Interviewer: The target is the host attachment protein: MDKMKVGTGDWVVVCDGRKALILENIGDSMFPNLHTKEVHEHENERTSAQGADAPGSVQQSFGQARSSVEQTDWHDQAERAFLKQIADRLHHAVLSGETKAVTMVASPRALGMIRADYSDAVRKVLHGEVHKDLVKLPVYEIEKQLLA

The starting minibinder is: MEIKLEEEEDKEQFKLDRRRVAYIEEDGKVKYIAYLKEYDGKIRINLWKGKKPVKSKEEKAEFTKENNKKLVKEVLKEVEQ

Structure prediction before any mutation:
Amino acid sequence: MDKMKVGTGDWVVVCDGRKALILENIGDSMFPNLHTKEVHEHENERTSAQGADAPGSVQQSFGQARSSVEQTDWHDQAERAFLKQIADRLHHAVLSGETKAVTMVASPRALGMIRADYSDAVRKVLHGEVHKDLVKLPVYEIEKQLLA
Amino acid sequence: MEIKLEEEEDKEQFKLDRRRVAYIEEDGKVKYIAYLKEYDGKIRINLWKGKKPVKSKEEKAEFTKENNKKLVKEVLKEVEQ
Repeated sequence: MDKMKVGTGDWVVVCDGRKALILENIGDSMFPNLHTKEVHEHENERTSAQGADAPGSVQQSFGQARSSVEQTDWHDQAERAFLKQIADRLHHAVLSGETKAVTMVASPRALGMIRADYSDAVRKVLHGEVHKDLVKLPVYEIEKQLLA
Repeated sequence: MEIKLEEEEDKEQFKLDRRRVAYIEEDGKVKYIAYLKEYDGKIRINLWKGKKPVKSKEEKAEFTKENNKKLVKEVLKEVEQ
């Protein structure tokens, strides 16, 4: 059984490019109990509303210069910005002593994006990465899939 | 000591979890906090004194307020001995 082990006070961060759950184990490694400490959501939920109100863009557009490729880049940039905020929050948590151990749970793509932004302090307390996209599940189901 | 058992509010997804918190008071001050949750037909308890975890265990029992308080009392007896 490939269930992870977490100690008391360890953080389990479950995220994708738009939402992150910061969970803390308030139990122990034998009897874990993941408690939601923080929920971080999409600062860019309203990006389409901001972009849709650019009235001069028709005259400044040259054909299809804002093609699907450019739109994909902006979506990736928004997700990278969100994940950088999560990495920065983890840096602060480690320096302030809020946690001494972190496990990241996200898709390979999200993990690849956030790794570039880990500080040295975060890297030293990173106990592992779980390549699962679980952020949309209820916490009790996340706990069952990750722990015993 | 007095045991005050409360539902643990779910800020995100706890409405699908059955969880309670027990505040164990002595002389009007909280001495212990016990977190209780249902897990796979069992009650899991994590007992804290201040900011220190002191005892955790599991017991096969229905997740009722009566059984929650019973388990809290049992764990307190073990810790206070």

Designer: All structures and outcomes here are computed predictions, untested by experiment.

Interviewer: The first mutant combines Y39W and N46D. Binder Tyr39 contacts target Ala148, while Asn46 touches Ile26 and Gly27 and hydrogen-bonds to Asn33 and Phe31's backbone. Is binding predicted to strengthen or weaken?

Designer: To weaken greatly, with no reliable bound arrangement. Aspartate cannot donate asparagine's hydrogen bonds, though the larger tryptophan could also be responsible.

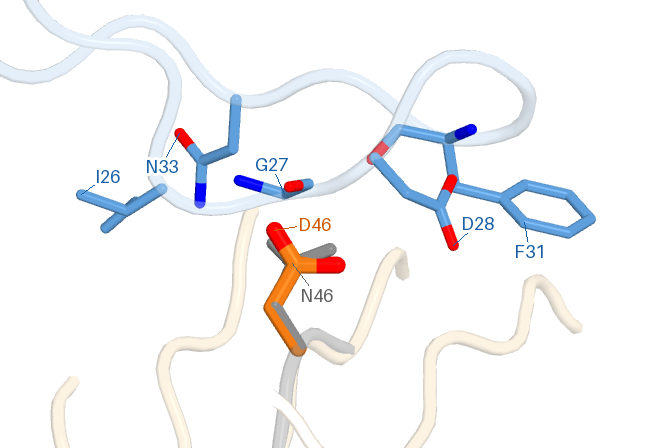
N46D, overlaid on the earlier pose near Ile26, Phe31 and Asn33, with the old side chain gray, the new orange and target residues blue. Here and below, any dashes link polar atoms that lie close in one sampled model; some don't hold up in repeat predictions, and the text doesn't count them.

Interviewer: Would E8H with K57I hurt the binder's grip? Glu8 hydrogen-bonds to target His35, and Lys57 grazes Phe31.

Designer: Yes, predicted binding weakens. His8 merely rests against His35, and Ile57 remains peripheral. The lost hydrogen bond may outweigh new contacts with target Thr36.

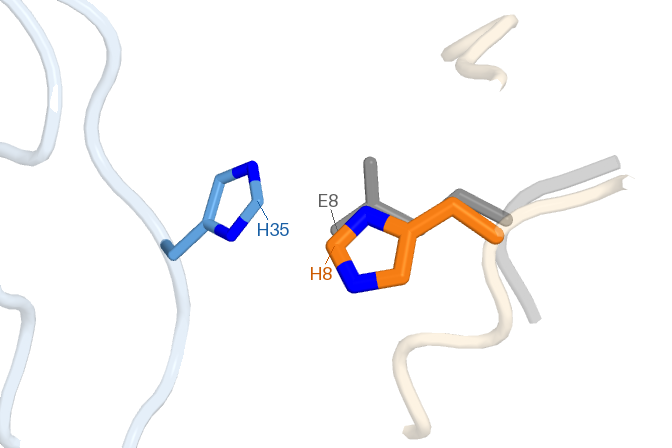
E8H beside target His35.

Interviewer: Does L16M with W48Y weaken binding? Leu16 has no lasting contact; Trp48 covers target Thr8 and Ile26 and bonds to Ile26's backbone.

Designer: Yes, sharply, in the prediction. Met16 stays uninvolved. Tyr48 bonds to the Ile26 and Gly27 backbone but leaves Thr8, suggesting that tryptophan's broader ring matters.

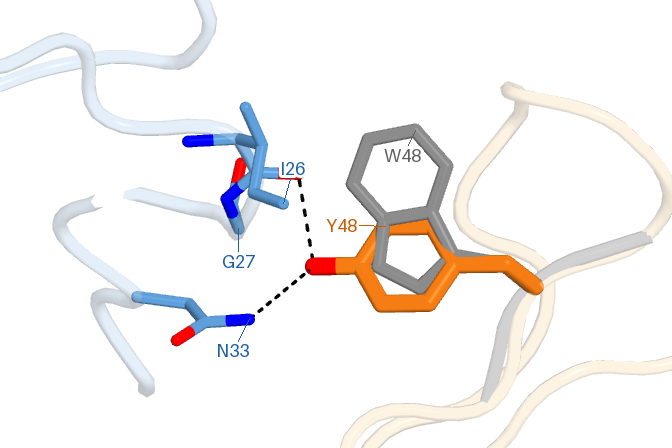
W48Y near target Ile26, Gly27 and Asn33, with the old binder overlaid on the new pose.

Interviewer: Is binding enhanced by F14S with N46L? Phe14 has no stable contact, and Asn46 bonds to target Phe31 and Asn33.

Designer: No, predicted binding is diminished. Ser14 reaches target Pro138, but Leu46 touches only Gly27, probably a poor exchange for those hydrogen bonds.

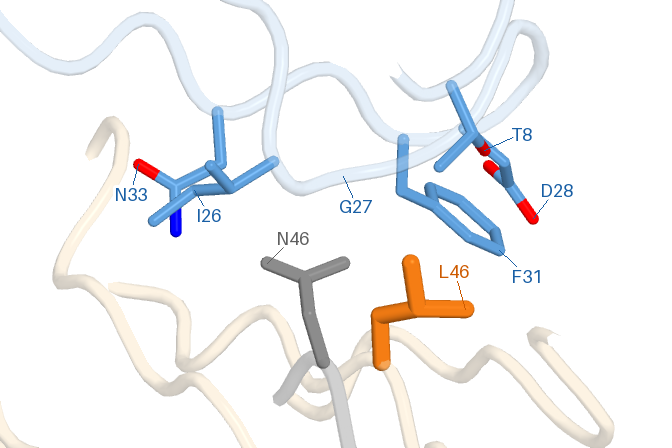
N46L near target Gly27, Phe31 and Asn33.

Interviewer: K37R with S56Y: keep or toss? Lys37 touches target Asn33 and forms a salt bridge with Glu143; Ser56 lies against Phe31.

Designer: Toss; predicted binding is far worse, with no dependable pose. Arginine preserves the charge, so I suspect crowding by tyrosine.

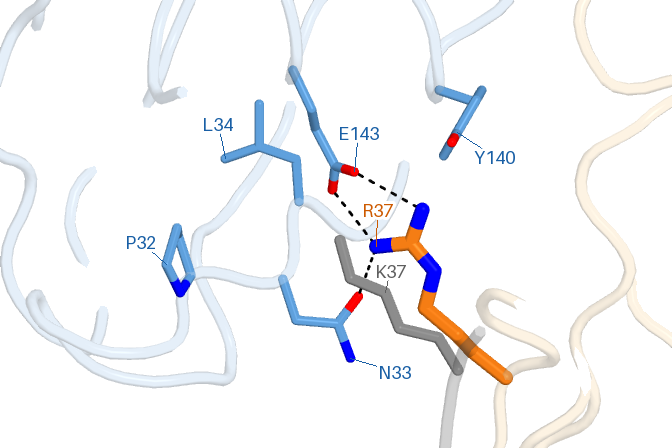
K37R near target Asn33 and Glu143.

Interviewer: Are L16F and K37S predicted to strengthen or weaken binding? They replace the uninvolved Leu16 and the lysine paired with target Glu143.

Designer: To weaken it. Phe16 meets target Pro138 and Tyr140, but short, neutral Ser37 hardly reaches Asn33 and forfeits the salt bridge.

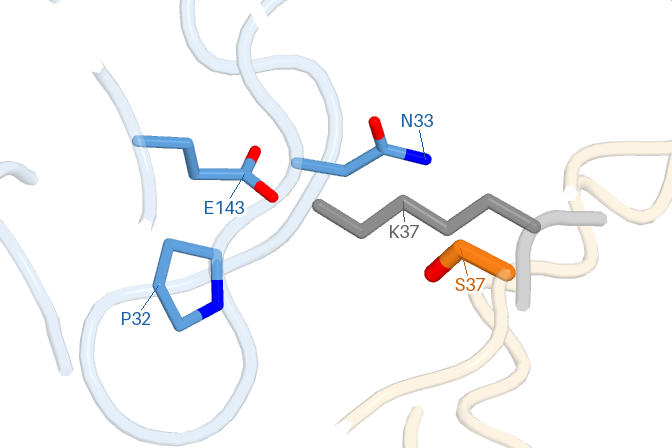
K37S near target Asn33 and Glu143.

Interviewer: Would K37S hurt alongside D17T? Asp17 has no persistent contact.

Designer: Yes, modelled binding drops. Thr17 only brushes target Tyr140. Both Ser37 mutants lose the Glu143 pairing, making that the likely cause.

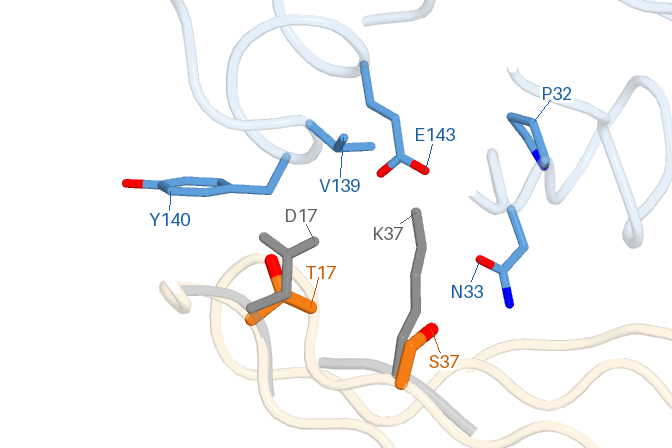
K37S and D17T near target Asn33, Tyr140 and Glu143.

Interviewer: Does F14S with K37R weaken binding? Again, Phe14 lacks a partner and Lys37 pairs with target Glu143.

Designer: No, it is predicted to strengthen it, and this becomes the template, the design we build on. Ser14 touches Pro138. Arg37 keeps the salt bridge and hydrogen-bonds to Asn33, plausibly because its guanidinium can serve both. Binder Asp40 also pairs with target Lys144. The earlier setbacks with these replacements therefore probably came from N46L and S56Y.

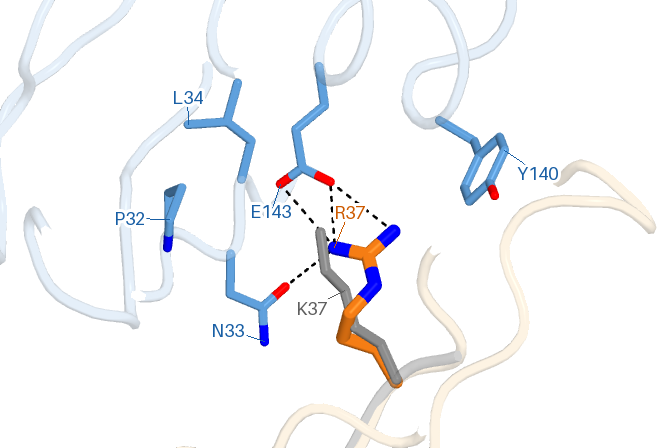
K37R with target Asn33, Tyr140 and Glu143.

Interviewer: Is binding enhanced by E12Q with N46F? Glu12 pairs with target Lys19 and touches Leu21 and Val39; Asn46 bonds to Phe31 and Asn33.

Designer: No, it is predicted to decline. Gln12 trades the salt bridge for contacts along target Leu137 to Val139. Phe46 rests on Gly27, Phe31 and Asn33 without hydrogen bonds. Binder Pro53 also leaves target Thr8, so looser packing nearby may contribute.

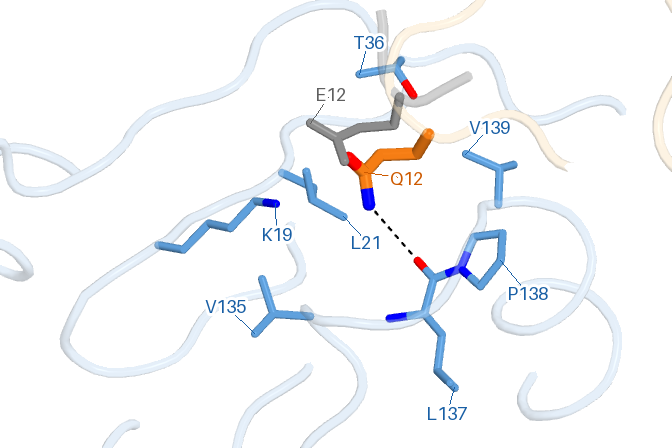
E12Q near target Lys19, Leu21 and Val139.

Interviewer: Q13L with P53L: keep or toss? In the template, Gln13 has no regular contact and Pro53 touches target Thr8.

Designer: Keep; predicted binding improves, giving a new template. Leu13 meets target Val139, while Leu53 spans Thr8, Gly27 and Asp28. Both probably bury more surface, and binder Arg19 gains a salt bridge to Glu143. Their contributions cannot be separated.

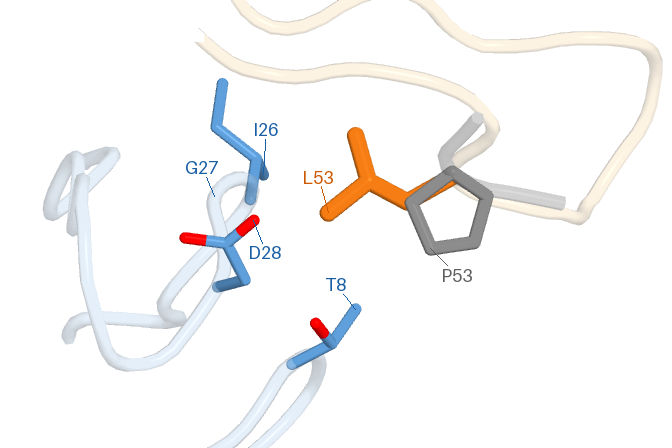
P53L near target Thr8, Gly27 and Asp28.

Interviewer: Are R37L and S56G predicted to strengthen or weaken binding? Arg37 engages target Asn33 and Glu143; Ser56 now hydrogen-bonds to Asp28 besides touching Phe31.

Designer: To weaken it greatly. Leu37 only leans on Asn33, and Gly56 scarcely reaches its neighbors. Both give up polar bonds, and glycine may loosen its strand.

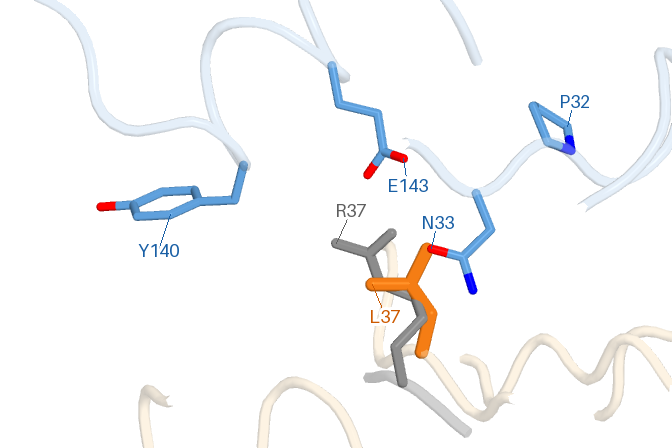
R37L near target Asn33 and Glu143.

Interviewer: Would D17M with K57Y hurt? Asp17 now touches target Tyr140, close to the like-charged Glu143; Lys57 skims Phe31.

Designer: Yes, computed binding weakens. Met17 keeps Tyr140 and removes the like charge, while Tyr57 remains marginal. Binder Tyr39 loses its contact with Tyr140, but the contacts offer no clear explanation.

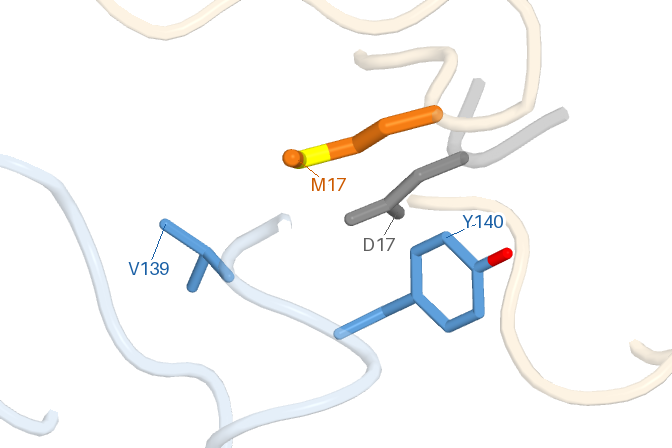
D17M near target Val139 and Tyr140.

Interviewer: Does E12Q with N46F weaken this template? Glu12 still pairs with target Lys19, and Asn46 bonds to Phe31 and Asn33.

Designer: No, predicted binding looks about the same, and the template stays. Those side-chain bonds vanish, but Gln12 keeps Leu21, Val39 and a backbone bond to Val139, while Phe46 packs as before. Leu53 retains Thr8, perhaps making this template more tolerant.

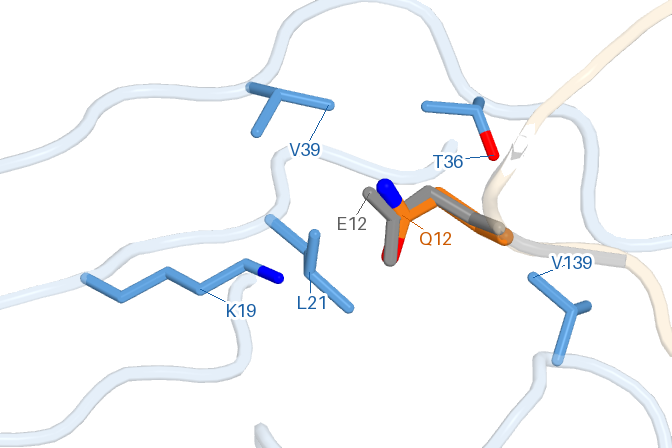
E12Q near target Lys19, Val39 and Val139.

Interviewer: Is binding enhanced by R37E with E58D? Arg37 pairs with target Glu143, and Glu58 lies against Phe31.

Designer: No, predicted binding falls steeply, leaving no convincing pose. Glu37 would probably repel Glu143, and the shorter Asp58 may miss Phe31.

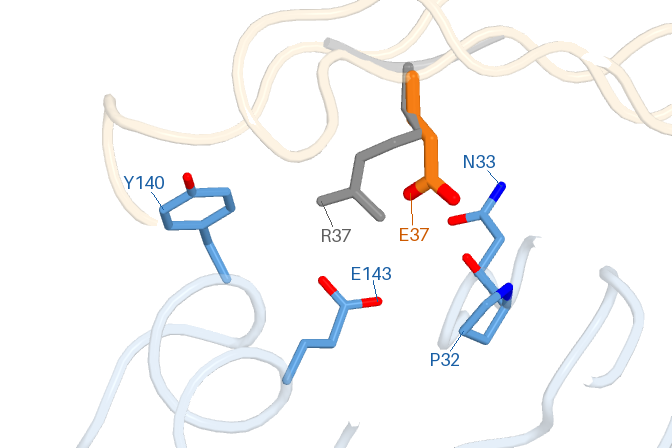
R37E overlaid on the earlier pose near target Asn33 and Glu143.

Interviewer: R19M with L53D: keep or toss? Arg19 bonds to target Asn33, Glu143 and Leu34's backbone; Leu53 covers Thr8, Gly27 and Asp28.

Designer: Toss; modelled binding is much worse. Met19 only touches target His35, abandoning the polar network, and Asp53 puts negative charge beside Asp28. Either could be costly.

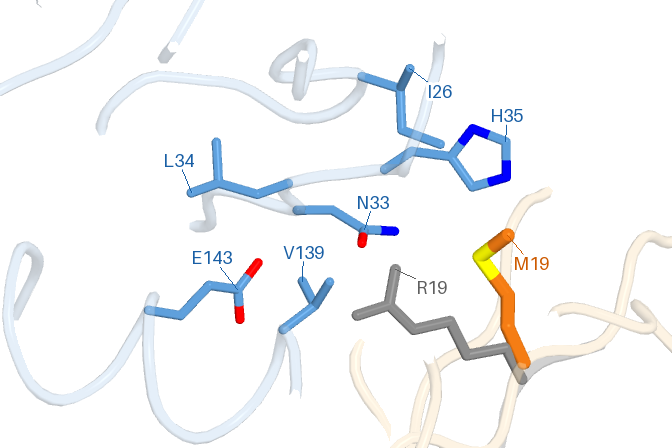
R19M near target Asn33, Leu34, His35 and Glu143.

Interviewer: Are Y35K and S56D predicted to strengthen or weaken binding? Tyr35 rests on target Ile26, and Ser56 bonds to Asp28.

Designer: To weaken it severely, with no trustworthy pose. Lysine likely covers the hydrophobic Ile26 poorly, and Asp56 would face another acid.

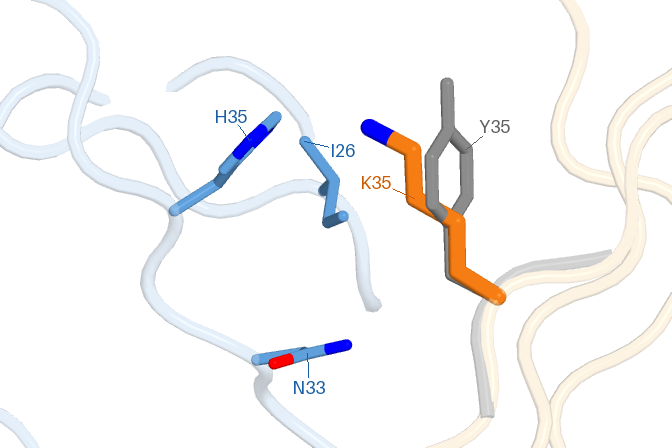
Y35K overlaid on the earlier pose near target Ile26, Asn33 and His35.

Interviewer: Would D40F with S56T hurt? Asp40 pairs with target Lys144, and Ser56 contacts Asp28 and Phe31.

Designer: Yes, the predicted loss is large. Phe40 finds no lasting partner. Thr56 touches both of serine's neighbors but lacks the hydrogen bond, perhaps because branching misdirects its hydroxyl.

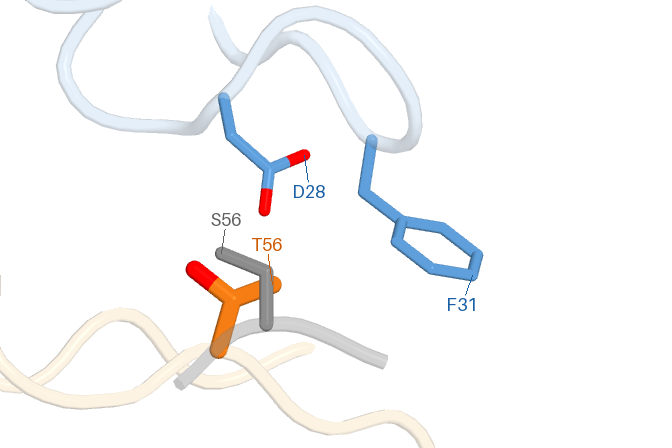
S56T beside target Asp28 and Phe31.

Interviewer: Which design is best overall?

Designer: The template carrying Q13L, F14S, K37R and P53L, predicted to bind far better than the start: MEIKLEEEEDKELSKLDRRRVAYIEEDGKVKYIAYLREYDGKIRINLWKGKKLVKSKEEKAEFTKENNKKLVKEVLKEVEQ

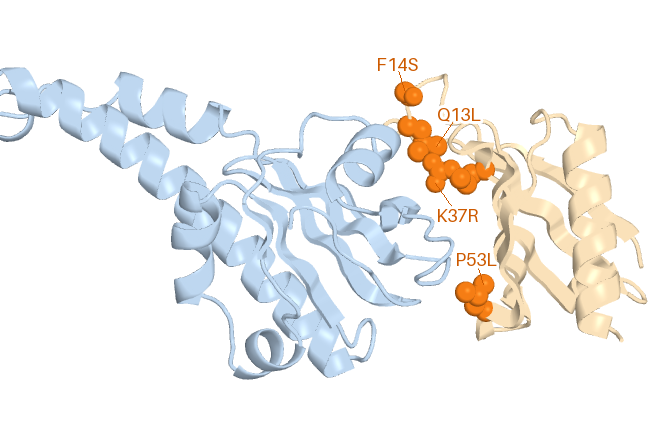
The final complex, target pale blue and binder pale orange, with changed side chains as orange spheres.

Interviewer: What does this target want from a binder?

Designer: The predictions favor positive, hydrogen-bonding side chains facing target Asn33 and Glu143, supplied by Arg19 and Arg37, and an acid at binder position 40 for Lys144. They favor broad nonpolar cover of target Thr8, Ile26 and Gly27 by Tyr35, Trp48 and Leu53, with Leu13 on Val139 and Ser14 beside Pro138.

Around target Asp28 and Phe31, they favor the small hydroxyl of Ser56; every mutant altering it fares far worse. Binder Arg44 and Glu58 also lie against Phe31. Glu8 suits target His35, while Glu12 and Asn46 are reasonable defaults with some latitude.

Avoid acids facing Asp28 or at position 37, a smaller ring at 48, and bulk at 56. Since replacements came in pairs, these individual preferences remain inferences.